# Interface mutations in a minibinder against a TIGR01244 family phosphatase

The surface that the binder covered on the TIGR01244 family phosphatase from Phenylobacterium glaciei consisted largely of loops, one containing a pair of glycines, and of nonpolar side chains on an adjoining helix. All structures and effects described here were predicted, and no binding measurements were involved.

Target sequence: MIEFRRVTDQLSVSPQITLEDLQRAADLGFKLVINNRPDGEDAAQPTSAQVETAAKAAGLAYAYIPVRGGPTQDQVAQERSILENSEGPVLAFCRSGTRSIITWSLGEAMDGARSRDELVELGQQAGYDLNGVLPASKVRAMAAKTGDHFWLSHSNQGMKWARGPRPAGPVRRARSWPS

Starting binder, 70 residues: PPPPDPAFDLRDLMQQSPEEIFQFLLILLVISGPEEFMQLMRRWEAALDPEERERLMEIVRQVIEYARRQ

Backbone model:
């Protein structure tokens, strides 16, 4: 039986789950499942469509955010939004759970919600070593000193970077748009 | 008892498109800053074969140049 590894009150991560595990997740009180594993990594892997069907049959909401190695900025933002809007605890999985916890951790770091040391500690408690992917951090102190942030926005041409003060919402000031 | 805990797999990263790798590395640069980012990139470079090293460091150079122009 695959272990659902608690990271926070709102997030657990897991190695690859079975379709039967979705009912178990629902019974444990999860409300949404994020599949971070791209289809086709292993022949025996359930497809995203199969996982979605089983999740919905168990009464779970479902999101597919396939992360191949490191997440893109759009994937980090999408997962962050799902976590913020979920009605209860979320289970995220990939092959080992590592890509799932990395994607969450980058969203926390980008928002300044948790320090690097807090993220590494939460990762370790869940059985993951984030030291190898999270740079030694002075991000919070650096952001405070400069007043500038890089953040993402969504457009018809994909995610774009901008520089400037962090906006209250996803909209960014036009003068900061890279051309 | 044997960990290894599931570690971040650089080989999975290097199979992504240059654009995807660029976006991920830019996140890492933003959350840390250039000195800490480069320390991590040097550790990753040391763990890669020569062809992957060259590819990684080209993208790293592009990420830093992009960030400097912003």
């Amino acid at each position: 039986m695959i272990e659902f590894r608690r990271v926070t009150d709102q997030l657990s991560v897991s190695p690859q789950i079975t379709l039967e595990d979705l009912q178990r997740a629902a019974d444990l009180g999860f409300k949404l499942v994020i599949n971070n594993r791209p289809d086709g990594e292993d022949a025996a892997q359930p497809t995203s469509a199969q996982v979605e069907t089983a999740a919905k049959a168990a009464g779970l909401a479902y999101a597919y955010i396939p992360v191949r190695g490191g997440p893109t900025q759009d994937q980090v933002a999408q997962e962050r939004s799902i976590l913020e809007n979920s009605e209860g605890p979320v289970l995220a999985f990939c092959r080992s759970g590592t890509r799932s916890i990395i994607t969450w951790s980058l969203g926390e770091a980008m928002d300044g919600a948790r320090s690097r040391d807090e993220l590494v500690e939460l990762g370790q408690q869940a059985g993951y070593d984030l030291n190898g992917v999270l740079p030694a951090s002075k991000v919070r102190a650096m952001a405070a000193k400069t007043g500038d942030h890089f953040w993402l926005s969504h457009s018809n041409q994909g995610m774009k970077w901008a520089r400037g003060p962090r906006p209250a919402g996803p909209v960014r000031r036009a003068r900061s748009w890279p051309s | 008892p044997p960990p290894p805990d599931p570690a971040f797999d650089l080989r999975d990263l290097m199979q992504q498109s240059p654009e995807e790798i660029f976006q991920f590395l830019l996140i890492l640069l933003v959350i840390s800053g250039p000195e800490e980012f480069m320390q991590l990139m040097r550790r990753w470079e040391a763990a890669l074969d020569p062809e992957e090293r060259e590819r990684l460091m080209e993208i790293v150079r592009q990420v830093i140049e992009y960030a400097r122009r912003q």

Each mutant was made from and compared with the current lead, initially the starting binder. Mutated positions always refer to the binder.

## The target's nonpolar patch and glycine loop

F to A at position 8 shortened a loop residue that rested against target I102 and V133. Predicted affinity decreased sharply, and the complex could not be modelled reliably. Alanine was probably too small to fill the ring's place.

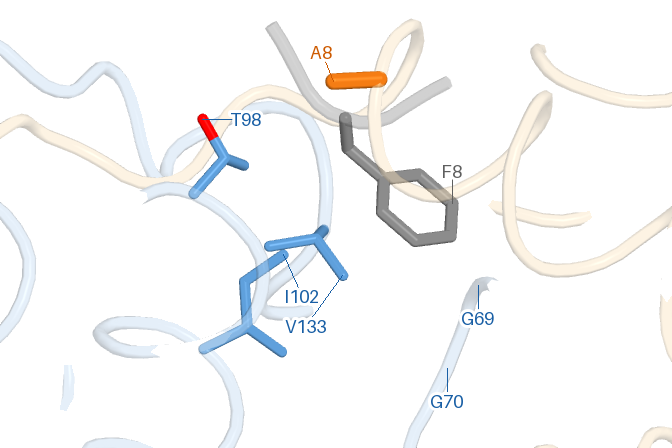
F to A at position 8, overlaid on the lead's pose, with the old side chain gray, the new one orange and target residues, including I102 and V133, blue. These views use one predicted model apiece and draw its polar contacts as dashes; the text goes by what most predictions agree on, which may be fewer bonds.

Q to H at position 16 was paired with F to S at position 24. In a binder loop, Q16 had touched target R68 and G69 and hydrogen-bonded to the backbone of G69 and G70; in helix 2, F24 had covered target G70, P71 and L106. The calculation strongly disfavored the pair and gave no dependable placement. Lost hydrogen bonds, lost nonpolar burial or both could have been responsible.

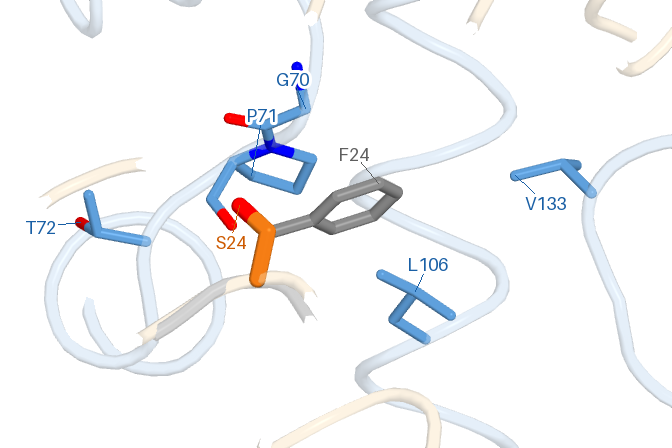
F to S at position 24, overlaid on the lead's pose, with target G70, P71 and L106.

The same contacts around the glycine loop were at stake in Q to T at position 16 with F to N at position 24. Predicted affinity decreased greatly, leaving the binding mode uncertain. Threonine has less reach than glutamine, and asparagine is a small, polar substitute for a ring, so either may have hurt.

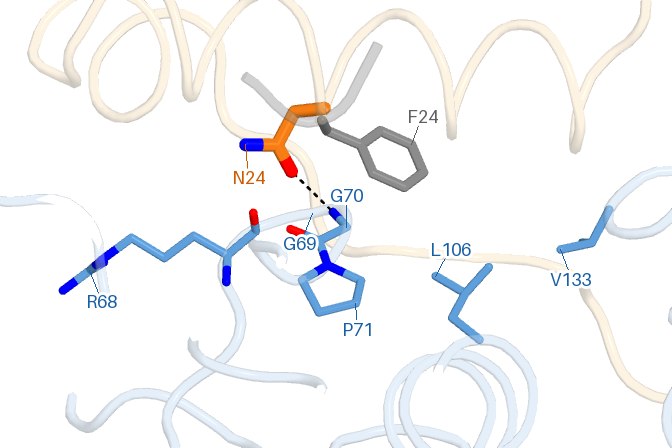
F to N at position 24, with target G70, P71, L106 and V133.

F to N at position 8 and L to I at position 26 altered, respectively, the ring against target I102 and V133 and a helix 2 contact with target W161. This mutant was heavily disfavored and could not be placed reliably. Loss of the ring would fit the earlier alanine result, although the isoleucine was not tested alone.

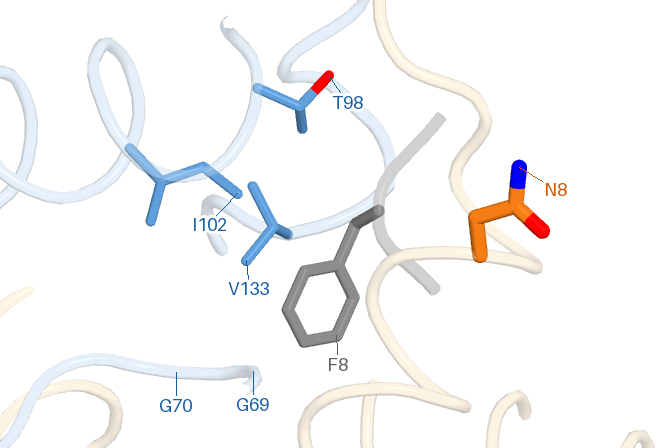
F to N at position 8, overlaid on the lead's pose, with target I102 and V133.

## Contacts along and beside the binder's helices

V to M at position 30, in helix 2, accompanied E to K at position 36, in helix 3. The old residues had touched target W161 and A136, respectively. A large decrease in predicted affinity followed. Without a trustworthy structure, neither the added bulk nor the charge reversal could be singled out.

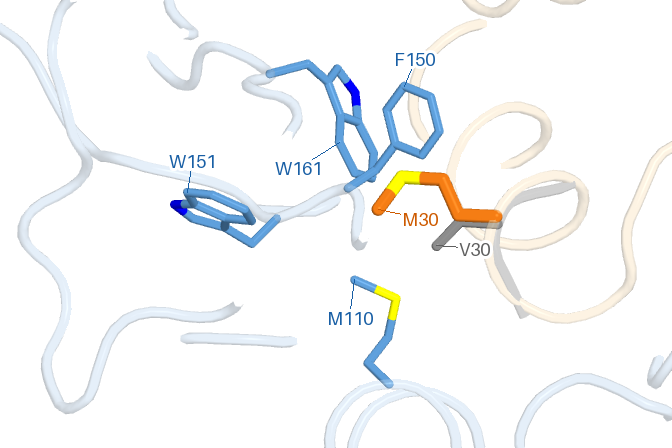
V to M at position 30, overlaid on the lead's pose, with target M110, F150 and W161.

I to P at position 27 replaced a helix 2 residue lying against target Q73, L106 and M110. The calculation disfavored it. Proline kept only the M110 contact, and the binder shifted, bringing its E20 into a salt bridge with target R68 and its F24 onto target V133. These gains apparently did not offset the lost packing and proline's tendency to distort helices.

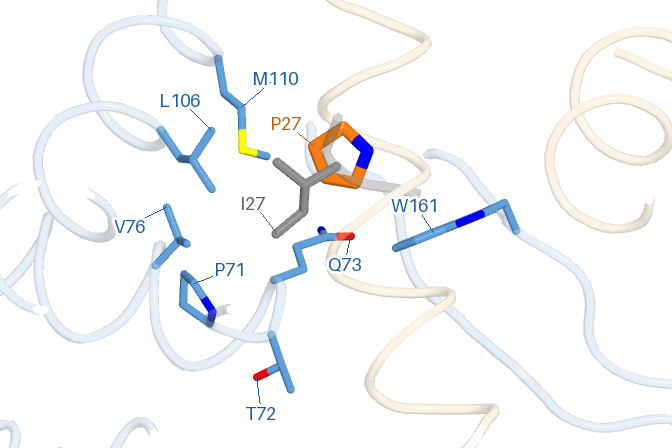
I to P at position 27, with target Q73, L106 and M110.

L to Q at position 13 changed a helix 1 residue that only grazed target G69 and G70. Predicted affinity decreased steeply, and no reliable complex emerged. Such light contacts did not explain the effect; the leucine may have supported the binder's own fold.

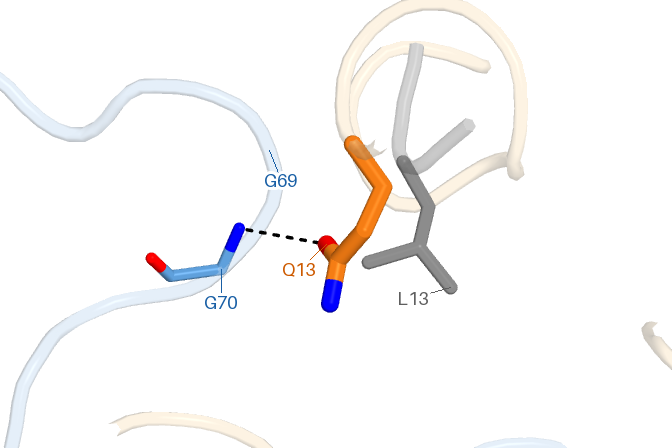
L to Q at position 13, with target G69 and G70.

P to V at position 2 was combined with V to K at position 30. The proline, in the N-terminal loop, had no persistent target contact, whereas binder V30 lay against target W161. The calculation favored this mutant, which became the current lead. The binder shifted, its V2 still without a steady partner and its K30 just brushing target M110 and W161. These contacts did not account for the gain, and neither mutation could be credited alone.

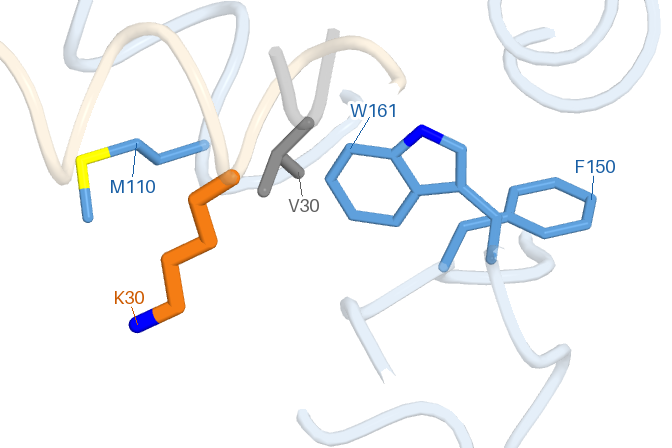
V to K at position 30, with target M110, F150 and W161.

F to Y at position 8 and F to L at position 24 changed the ring on target I102 and V133 and the ring now on target G70, P71, L106 and V133. Predicted affinity decreased sharply. In a shifted pose, binder Y8 kept its partners and added target G70, but L24 retained only G70. Binder D5 and A7 gained contacts with target S96 and R99, while binder P6 and W44 lost target Y128 and V133. Reduced coverage by leucine, the added hydroxyl or both may have unsettled the interface.

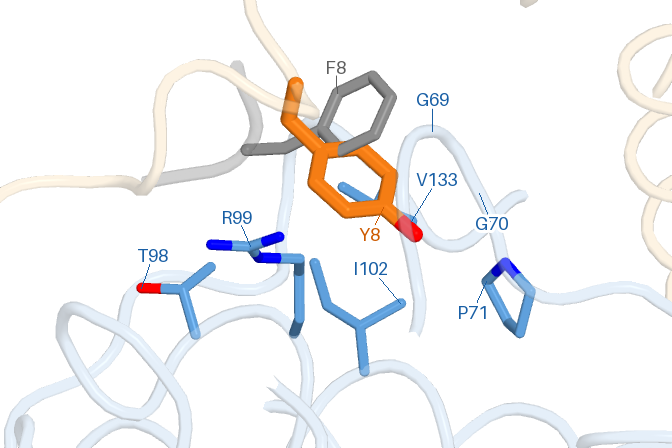
F to Y at position 8, with target G70, I102 and V133.

## The target's P135 loop and the interface rim

L to S at position 40 replaced a helix 3 side chain that leaned on target V133 and P135. Predicted affinity was essentially unchanged, and the current lead was kept. Serine only skimmed P135, while binder D12 gained a salt bridge with target R95. The leucine's packing was perhaps dispensable, or its loss was compensated.

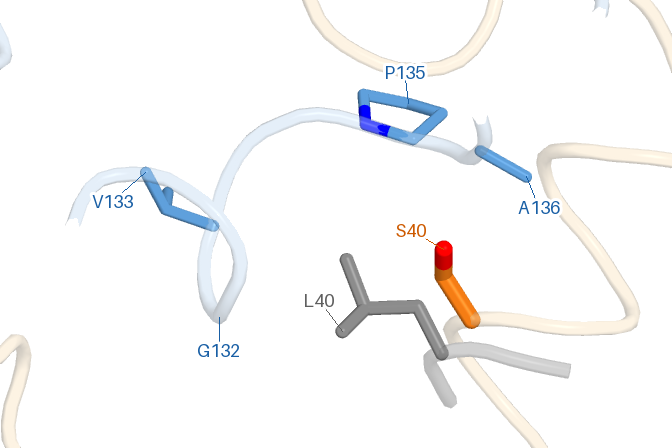
L to S at position 40, with target V133 and P135.

F to A at position 8 was combined with E to D at position 36. The ring had contacted target I102 and V133, and the glutamate target A136 and K138. The calculation strongly disfavored the mutant and left its placement unresolved. The alanine, which had behaved similarly alone, was probably sufficient cause.

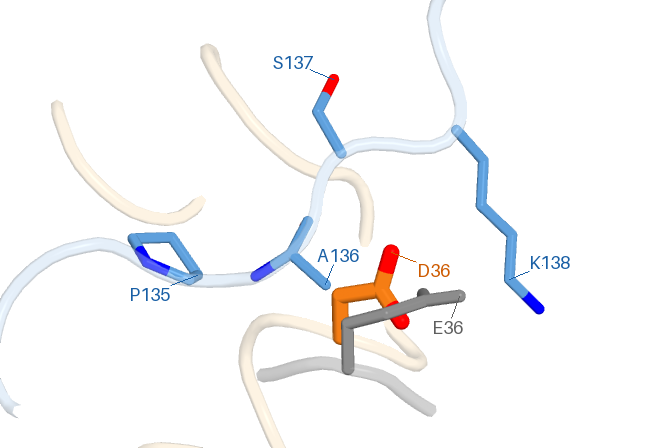
E to D at position 36, with target P135 to K138.

D to E at position 12 lengthened a helix 1 residue in light contact with target R68 and G69, while G to I at position 33 enlarged a loop residue with no steady partner. The calculation showed no clear preference, so neither was carried forward. The binder shifted, its E12 forming a salt bridge with target R68 and its I33 meeting target K138, A141 and M142. Binder I31 and S32 also gained hydrogen bonds to the target backbone. Repulsion between E12 and nearby target E41 may have offset these additions.

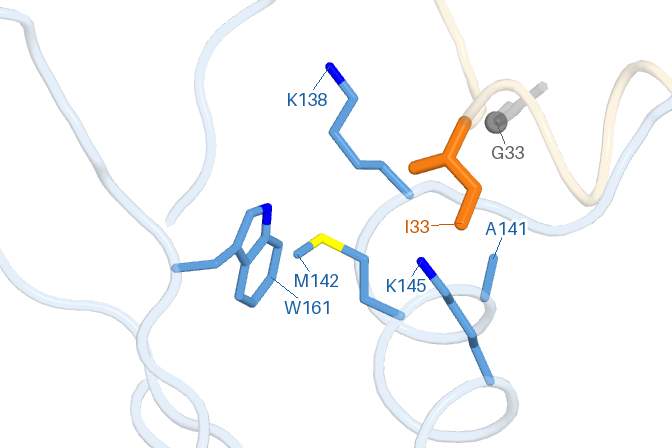
G to I at position 33, with target K138, A141 and M142.

Q to E at position 16 came with G to V at position 33. The glutamine had touched target R68 and bonded to the backbone of G69 and G70; the glycine had no lasting contact. Predicted affinity decreased greatly. Binder E16 formed a salt bridge with target R68 and V33 reached target A141, but the pose shifted and binder E20 and Q23 left target T72. A charged glutamate cannot donate hydrogen bonds as glutamine does, a plausible cause, although the valine may have contributed.

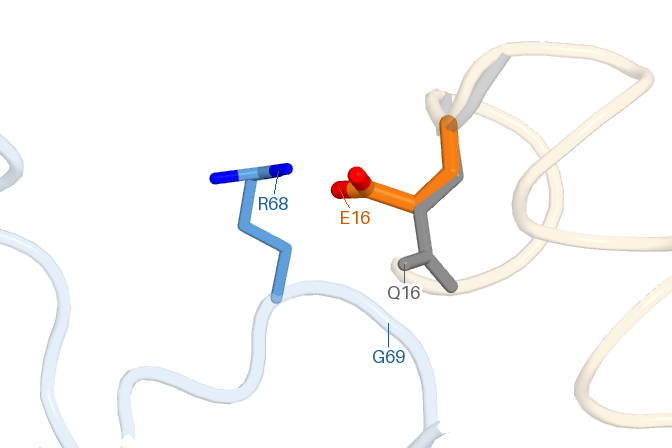
Q to E at position 16, with the lead overlaid on the mutant's pose beside target R68 and G69.

E to D at position 36, made alone, shortened the side chain against target A136 and K138. Predicted affinity stayed about the same, and the mutation was not retained. Aspartate made only faint contact with target P135 to K138, suggesting that close packing here mattered little.

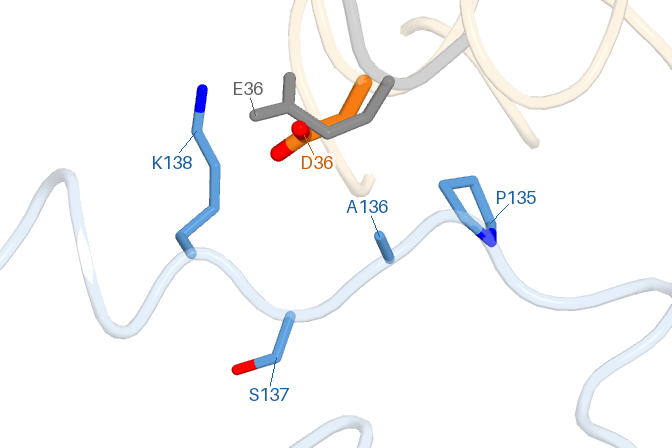
E to D at position 36, with target P135, A136, S137 and K138.

R to N at position 68 changed a residue in the binder's helix 4 that lacked a stable target contact. The calculation was indifferent, and the current lead stood. Asparagine hydrogen-bonded to the backbone of target F150, which binder P34 now also touched. These peripheral contacts apparently added little.

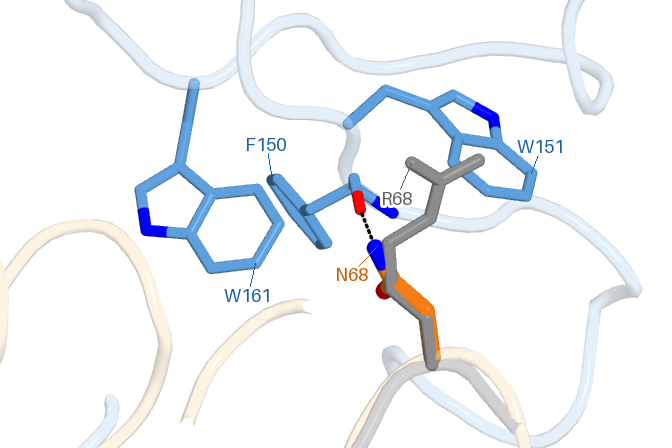
R to N at position 68, with the lead overlaid on the mutant's pose beside target F150, W151 and W161.

## Contacts near target Y128 and A136

P to F at position 6 replaced a loop residue that lay against target Y128 and made a backbone hydrogen bond to target T98. Predicted affinity increased, and this mutant became the current lead. Phenylalanine contacted target R5, P15, S96 and Y128, and its backbone bonded to that of target D129. Binder V2 also settled against target Y128 and D129, and binder I27 reached target V76. The larger ring and less constrained backbone probably let the loop fit more closely.

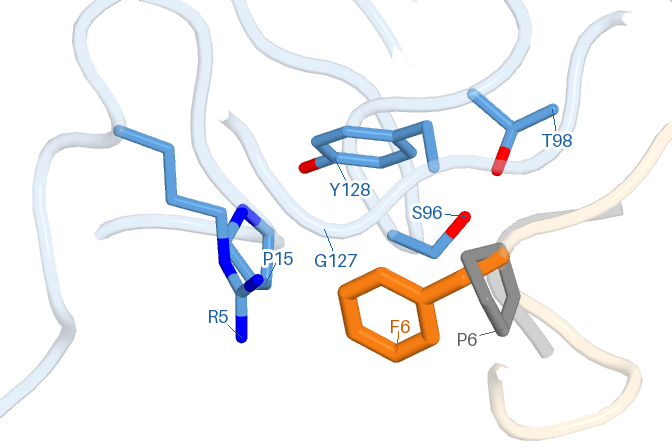
P to F at position 6, with target R5, P15, S96 and Y128.

E to D at position 36 was repeated in this background, where the glutamate touched target A136. Predicted affinity did not change appreciably, and glutamate was kept. Aspartate preserved the contact, consistent with either acidic residue being tolerated.

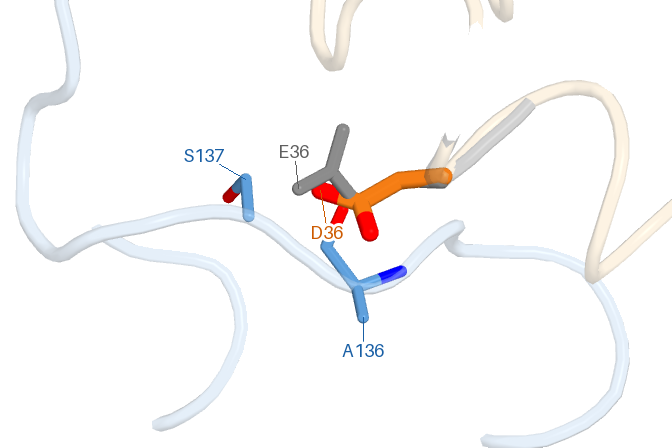
E to D at position 36, with the lead overlaid on the mutant's pose beside target A136 and S137.

## The interface as a whole

The best design carried P to V at position 2, P to F at position 6 and V to K at position 30. The calculation favored it over the starting binder and modelled its interface with confidence.

Final sequence: PVPPDFAFDLRDLMQQSPEEIFQFLLILLKISGPEEFMQLMRRWEAALDPEERERLMEIVRQVIEYARRQ

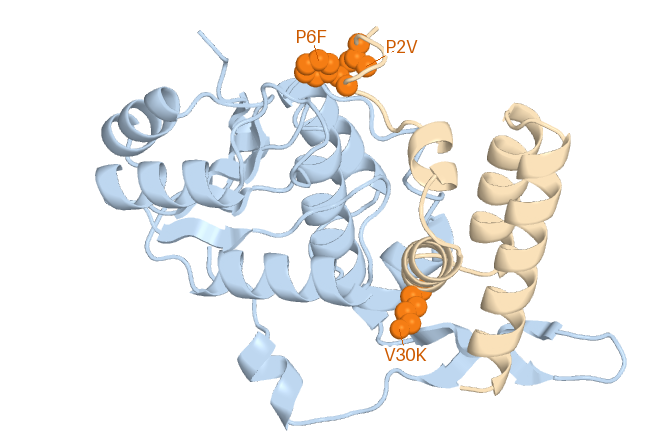
The final complex, with the target pale blue, the binder pale orange and side chains that differ from the start as orange spheres.

The predictions favored phenylalanine at binder position 6, beside target P15 and Y128, and at position 8, against target I102 and V133. They also supported keeping phenylalanine at position 24, over target P71 and L106, and glutamine at position 16, bonded to the glycine loop, although these were changed only in double mutants. Leucine at position 13 was preferred to glutamine, and isoleucine at position 27 to proline. Binder V2 and K30 were favored as a pair, with K30 hydrogen-bonding to target Q73 in the final model. Position 36 tolerated either acidic residue, and position 40 accepted serine.

By these predictions, the changes to avoid were small or polar replacements for the central rings, loss of the glutamine's hydrogen bonds and proline within helix 2. Extra salt bridges or rim contacts did not reliably increase predicted affinity.